Researcher: The target is an Actinomycetes carrier domain-containing protein: MPDVMSELRPLVARVARRPVEDITPDSRFSGLGSWGSLAAMRLLAAIEQTYGVQLDLRTYMKVETVGELAGQLSRHVAAGPDPYLAETPARTPNPR
The starting binder is a nanobody, numbered sequentially along its chain: EVQLVESGGGLVQAGGSLRLSCVASGIDSELIAMAWYRQPPGNERDWVATILNSRTRYADSVKGRFTVSRDNAKNTLYLQMNSLEPEDTATYYCWDVLDDIWGQGTLVTVSS

Predicted complex (target, then binder):
Amino acid sequence: MPDVMSELRPLVARVARRPVEDITPDSRFSGLGSWGSLAAMRLLAAIEQTYGVQLDLRTYMKVETVGELAGQLSRHVAAGPDPYLAETPARTPNPR
Amino acid sequence: EVQLVESGGGLVQAGGSLRLSCVASGIDSELIAMAWYRQPPGNERDWVATILNSRTRYADSVKGRFTVSRDNAKNTLYLQMNSLEPEDTATYYCWDVLDDIWGQGTLVTVSS
């Protein structure tokens, strides 16, 4: 089974502008420099686009650590791609 | 700054194949999460495929015909398009999902 944590680490690192080595399951989002609501929404969009899921925003915003997010996301991935939806991304950005 | 440049578009007959390339350049141009979108003439942009590491996803309309892949040594994203149909006619864009950066697009025209 693919390791969701290993896929999340580079995403979180890029959004937080941190080396990947700084991101562990115990890392708190509040302890990462430059982390605010914009960073959280950028990460959410990337997760939803790349995994083809739509996370509950209230649950997502309450997550404190990267490991907790990996747990939330793993539950969606374990349910399998066919039960989720029509495989359309939850958000479709426009070219600017 | 990151720039994305697509290439490989052109005119092809139905049933044919094309491979599109998207070359990323600039400092910190690591391809982490990337996507292909297409915009048919006179229509809205549609999602085609997404890649994160080895995880790939495809729109139902292209599953089994299109394959997204990546060569990190060359900072290049590919879209292999097989068994092309006239409805695949569109401008194809690559998108860096995390940085919200789009390429300029490459036109694919599939004739019947």
Where do they meet?

Modeller: The binder's CDR loops cover a helical surface including target Glu7, Leu11, Arg14, Arg42 and Gln49, while its framework meets the target's proline-rich tail. All structures here are model-generated, and binding effects are predicted from them, not measured.

Researcher: The first step makes Asp28Glu, Tyr58Phe and Asp99Asn. Binder Asp28 and Tyr58 graze target Arg14 and Glu87 respectively, and Asp99 salt-bridges target Arg14 and Arg42. Stronger, weaker or unchanged?

Modeller: Predicted weaker, with no reliable placement. Losing the salt bridges could contribute, but the changes cannot be separated.

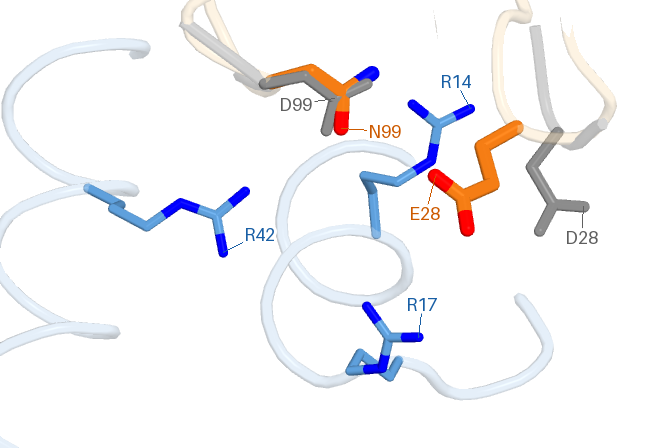
Asp99Asn and Asp28Glu overlaid on the earlier pose, with old side chains gray, new ones orange, and target Arg14, Arg17 and Arg42 blue. The close-ups each come from a single predicted structure, whose polar contacts are dashed; a bond that most other predictions lack is treated as absent in the text.

Researcher: From the start again, Asp99Asn comes with Asn53Ser and Asp100Gly. Binder Asn53 skims target Ser6 and Glu7; Asp100 has no steady partner. What is the expected effect?

Modeller: Binding is expected to improve, and all three carry forward. Ser53, Asn99 and Gly100 only brush the target, but binder Asp28 gains a salt bridge to target Arg17, and Ile101 meets target Arg96. The Asp99 bridges appear dispensable here.

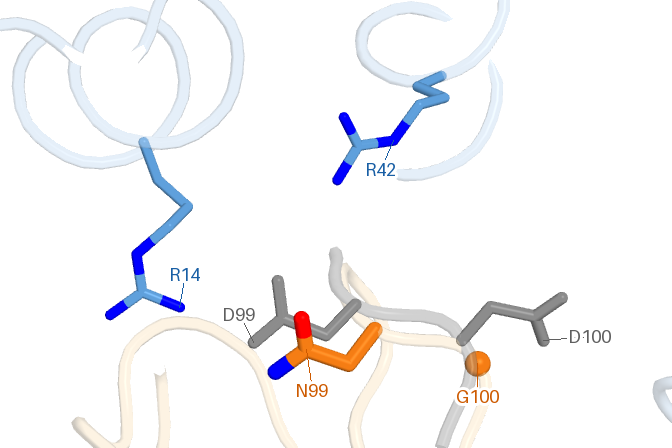
Asp99Asn and Asp100Gly near target Arg14 and Arg42.

Researcher: Next come Leu52Gln, Leu98Phe and Gly100Lys. In CDR2, Leu52 lies against target Glu7, Leu11, Thr50 and Tyr51. In CDR3, Leu98 contacts target Leu11 and Arg14, with a backbone hydrogen bond to Arg42. Is this worse than the best design so far?

Modeller: Yes, predicted far worse, without a dependable pose. Polarity at 52 or bulk at 98 may suit the surface around target Leu11 poorly.

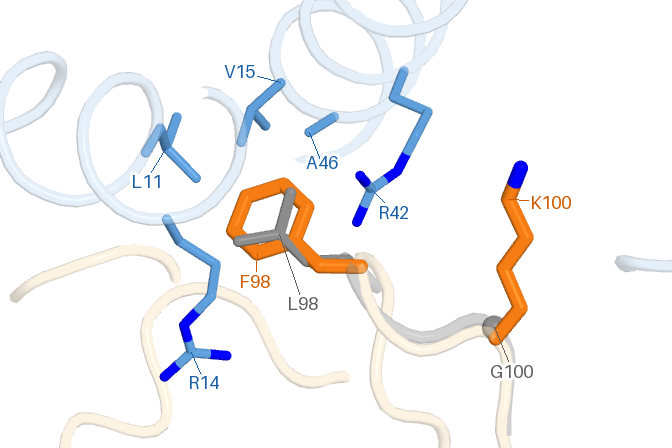
Leu98Phe and Gly100Lys overlaid on the earlier pose, near target Leu11, Arg14 and Arg42.

Researcher: Leu52Tyr alone replaces that leucine beside target Glu7 and Leu11. Gain, loss or neutral?

Modeller: A predicted loss. Tyrosine hydrogen-bonds to the target Glu7 backbone but loses target Tyr51, while binder Ile32 and Ile101 lose target Leu11 and Arg96. The larger ring may shift the binder.

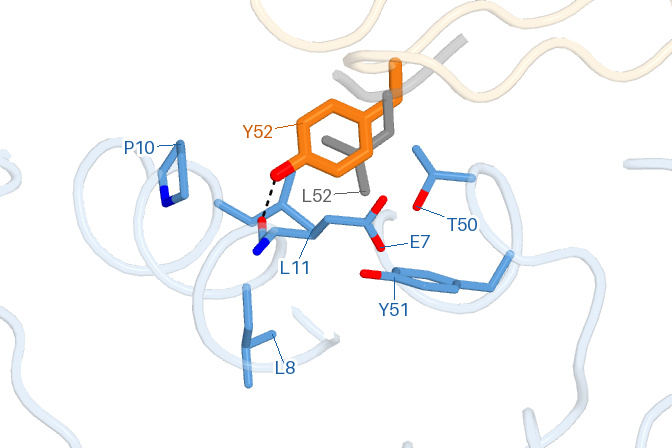
Leu52Tyr among target Glu7, Leu11, Thr50 and Tyr51.

Researcher: Leu98Phe alone changes the leucine against target Leu11 and Arg14. Does that bind more strongly, more weakly or equally?

Modeller: Far more weakly, by prediction, and no trustworthy pose emerges. A rigid aromatic ring probably fits this space badly.

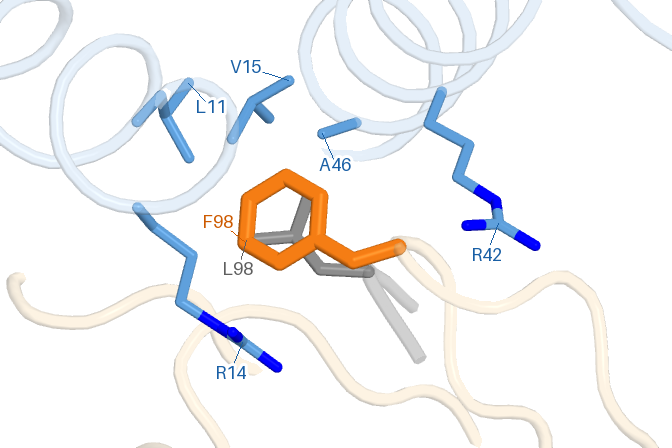
Leu98Phe near target Leu11, Arg14 and Val15.

Researcher: Now Glu30Asp, Arg57Lys and Asn99Asp. Binder Glu30 salt-bridges target Arg14, which Asn99 grazes. Binder Arg57 hydrogen-bonds to the backbone of target Gln49 and Thr88. What should I expect?

Modeller: Expect greatly diminished binding, with the pose uncertain. Shorter side chains at 30 and 57 may miss their partners despite keeping their charges.

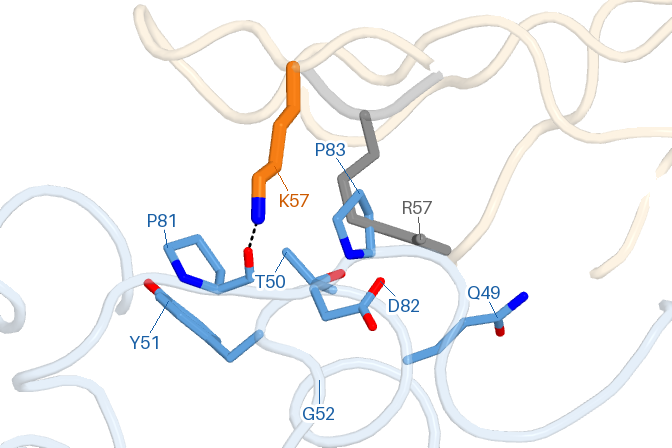
Arg57Lys near target Gln49, Thr50, Tyr51 and Gly52.

Researcher: Ala33Leu enlarges a CDR1 residue that just reaches target Leu11 and Thr50. Is it worse?

Modeller: No, it is predicted better, and it is kept. Leu33 rests against target Leu11 and Ala46, plausibly filling a hydrophobic gap. Binder Thr50 and Arg57 gain hydrogen bonds, although Asp28 loses its salt bridge.

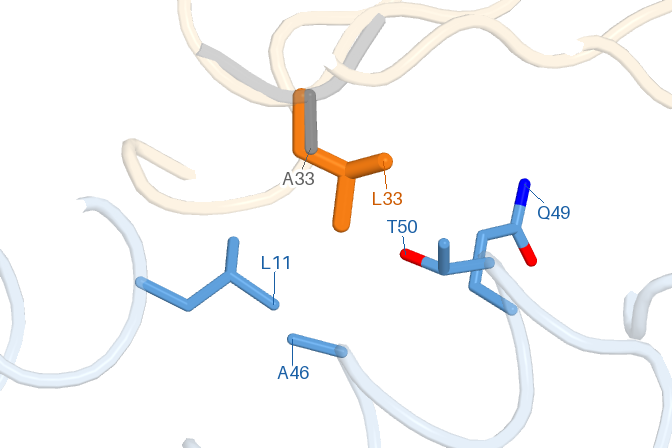
Ala33Leu among target Leu11, Ala46, Gln49 and Thr50.

Researcher: Take Leu52Pro with Arg55Ile. Both old residues contact target Glu7 and Thr50, and Arg55 salt-bridges that glutamate. Is that a gain, a loss or neither?

Modeller: A large predicted loss, with no convincing arrangement. Proline may distort CDR2, and isoleucine cannot pair with a negative charge; either could be responsible.

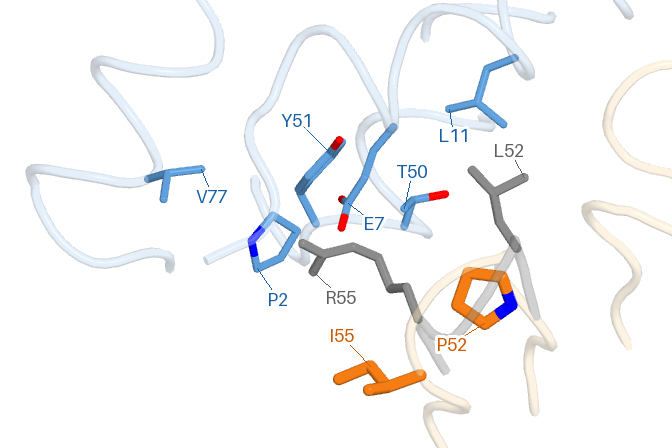
Arg55Ile and Leu52Pro near target Glu7, Leu11 and Tyr51.

Researcher: Glu30Arg with Leu98Phe replaces two partners of target Arg14. Stronger, weaker or the same?

Modeller: Predicted much weaker, and the binder cannot be placed reliably. Arg30 might repel target Arg14, but Leu98Phe already does badly alone.

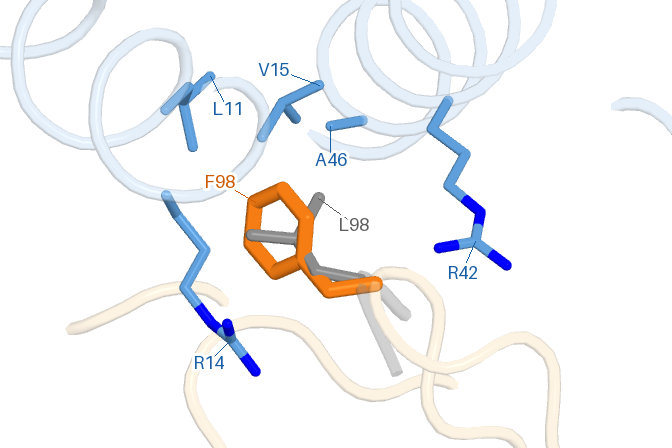
Leu98Phe beside target Leu11, Arg14 and Arg42.

Researcher: Then Arg57Leu and Trp95Leu. Binder Arg57 now bonds to the backbone of target Gln49, Thr50 and Thr88 and salt-bridges Glu87; binder Trp95 leans on target Pro93. The expected effect, briefly?

Modeller: Sharply reduced predicted binding, with no settled pose. Leucine cannot make arginine's polar bonds and offers less surface than tryptophan, so both changes may cost something.

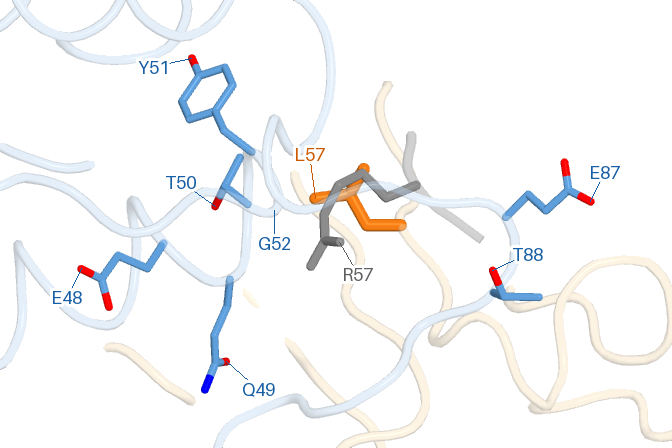
Arg57Leu near target Gln49, Thr50, Glu87 and Thr88.

Researcher: Ile32Met and Arg57Lys alter the isoleucine against target Pro10 and Arg14, plus that same arginine. Worse than the best design so far?

Modeller: Yes, far worse in the prediction. Met32 retains only target Pro10, and Lys57 only the bond to target Gln49. Lysine's single amine probably cannot span several backbone carbonyls as arginine does, though methionine may share the blame.

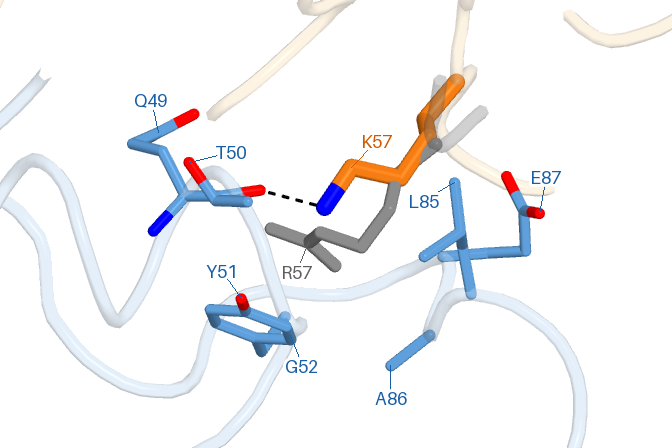
Arg57Lys near target Gln49, Thr50 and Glu87.

Researcher: How would you label Leu33Val, Met34Ser and Thr56Glu? Only Leu33 has steady partners, target Leu11 and Ala46.

Modeller: A computed loss. Val33 keeps target Leu11 but not Ala46, while Ser34 and Glu56 make no steady contact. Shorter reach may matter, as may effects within the nanobody.

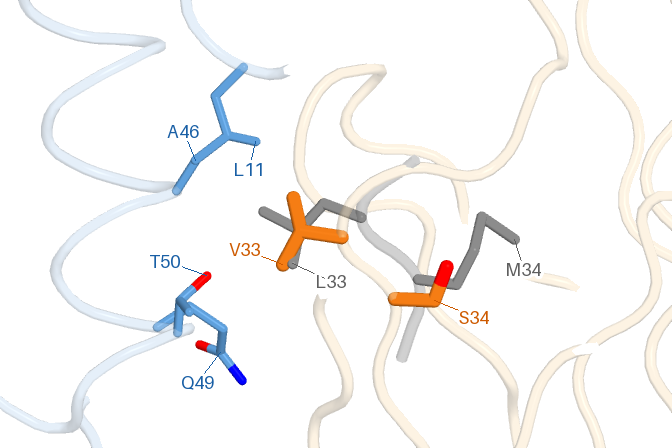
Leu33Val and Met34Ser with target Leu11 and Ala46.

Researcher: Consider Asp28Gly and Ile32Leu. Binder Asp28 has a backbone hydrogen bond to target Arg14, and Ile32 touches target Pro10 and Arg14. Stronger, weaker or unchanged?

Modeller: Predicted stronger, so both carry forward. Leu32 adds target Leu11, and Gly28 only skims target Arg14, where binder Glu30 trades its salt bridge for a backbone hydrogen bond. Better hydrophobic fit or a more flexible loop could explain it.

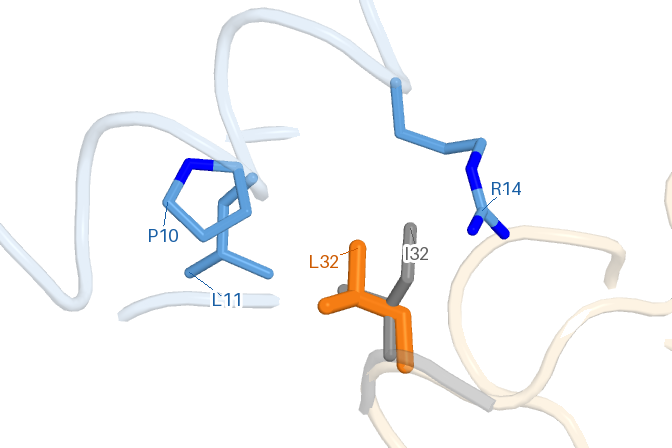
Ile32Leu against target Pro10, Leu11 and Arg14.

Researcher: What is expected of Leu32Trp, Leu98Phe and Gly100Phe? Both leucines touch target Arg14, and Gly100 now lacks a steady partner.

Modeller: Binding is expected to fall steeply. Phe100 reaches target Leu38, Met41, Arg42 and Arg96, and Phe98 meets target Val15. However, Trp32 loses target Pro10, and binder Leu33 and Arg55 lose packing with target Leu11 and Glu7. The added bulk seems to disturb the existing fit.

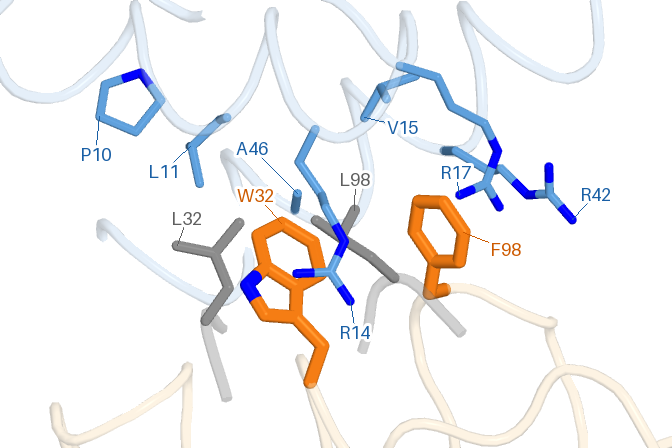
Leu98Phe and Leu32Trp near target Pro10, Leu11, Arg14 and Val15.

Researcher: Another step makes Leu31Asn, Leu33Phe and Leu52Ile. Binder Leu31 has no steady contact, while Leu33 and Leu52 share target Leu11. Does it bind worse?

Modeller: Yes, predicted much worse, with no credible pose. Crowding at 33 or altered branching at 52 is plausible, but neither is isolated.

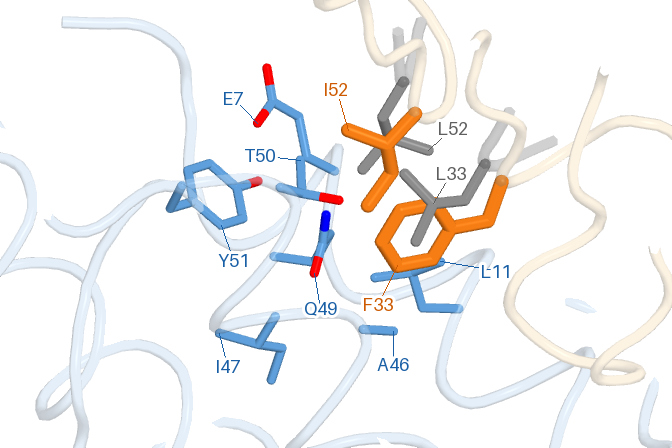
Leu33Phe and Leu52Ile near target Glu7, Leu11 and Ala46.

Researcher: Leu98Phe returns alone on the updated design, where Leu98 contacts target Arg14 and has its backbone bond to Arg42. Gain, loss or neutral?

Modeller: A modelled loss. The ring touches target Leu11, Arg14, Val15 and Ala46, but the backbone bond disappears and binder Leu32 loses target Leu11. It may gain contacts at its neighbour's expense.

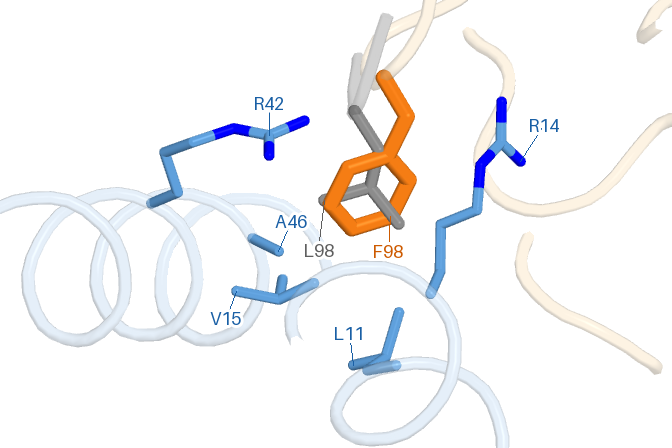
Leu98Phe among target Leu11, Arg14, Val15 and Ala46.

Researcher: Leu98Val shrinks that same partner of target Arg14. Stronger, weaker or no different?

Modeller: Predicted about the same, so leucine stays. Valine contacts target Arg14 and Val15 without the bond to Arg42. That suggests phenylalanine's problem is bulk more than the missing bond.

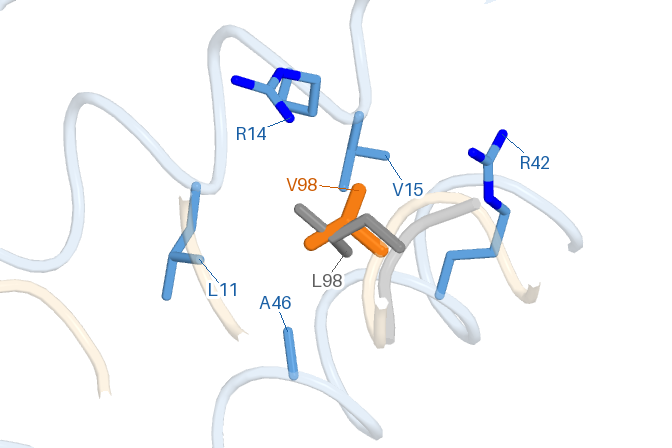
Leu98Val beside target Arg14, Val15 and Arg42.

Researcher: Leu52Pro, Arg57Lys and Leu98Ile change residues touching target Leu11, the Gln49 backbone and Arg14, respectively. What effect do you expect?

Modeller: Much poorer predicted binding, with no pose firm enough to interpret. Pro52 and Lys57 each appear in earlier losses, making them suspects, though never on their own.

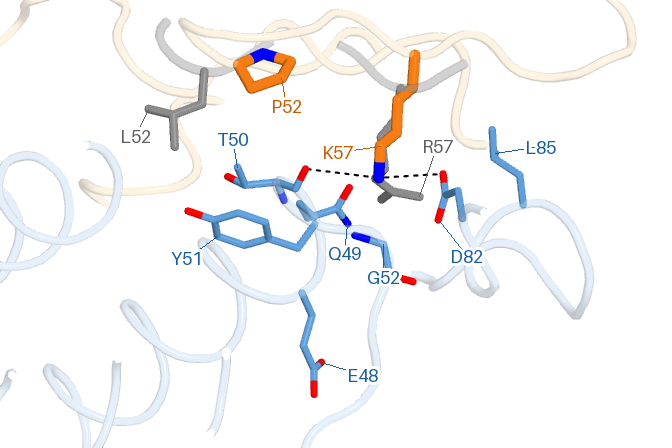
Arg57Lys and Leu52Pro near target Gln49, Thr50 and Tyr51.

Researcher: Which design is best overall?

Modeller: The one carrying Asp28Gly, Ile32Leu, Ala33Leu, Asn53Ser, Asp99Asn and Asp100Gly. It is predicted to bind far better than the start, with a confidently modelled interface: EVQLVESGGGLVQAGGSLRLSCVASGIGSELLLMAWYRQPPGNERDWVATILSSRTRYADSVKGRFTVSRDNAKNTLYLQMNSLEPEDTATYYCWDVLNGIWGQGTLVTVSS

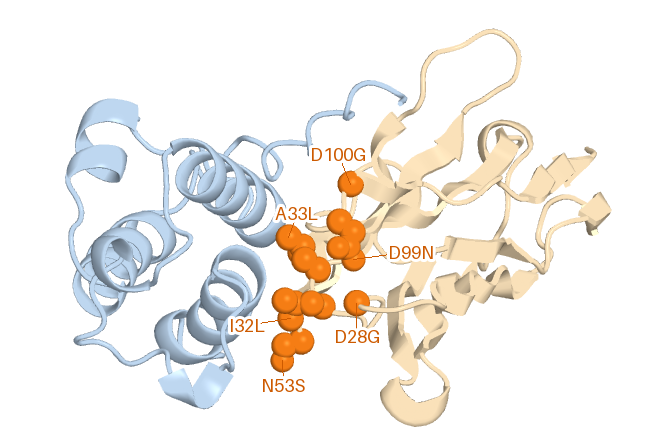
The final complex, with the target pale blue, the binder pale orange and changed side chains as orange spheres.

Researcher: What does this target want from a binder?

Modeller: The predictions favor medium-sized aliphatic side chains around target Leu11 and Arg14: leucine at binder positions 32, 33 and 52, and leucine or valine at 98. Leu33 has the clearest support, since it improves the design alone.

They also favor keeping binder Arg55 against target Glu7, and Arg57 bonded to the target backbone, although that evidence comes from combined changes. Binder Thr50 hydrogen-bonds to target Gln49, and the binder's aromatic Tyr37, Trp47, Trp95 and Trp102 hold the proline-rich tail.

Avoid phenylalanine at 98 and tyrosine at 52, and be wary of proline at 52 or lysine at 57. Extra contacts from larger side chains seem not to help when they disrupt the fit nearby.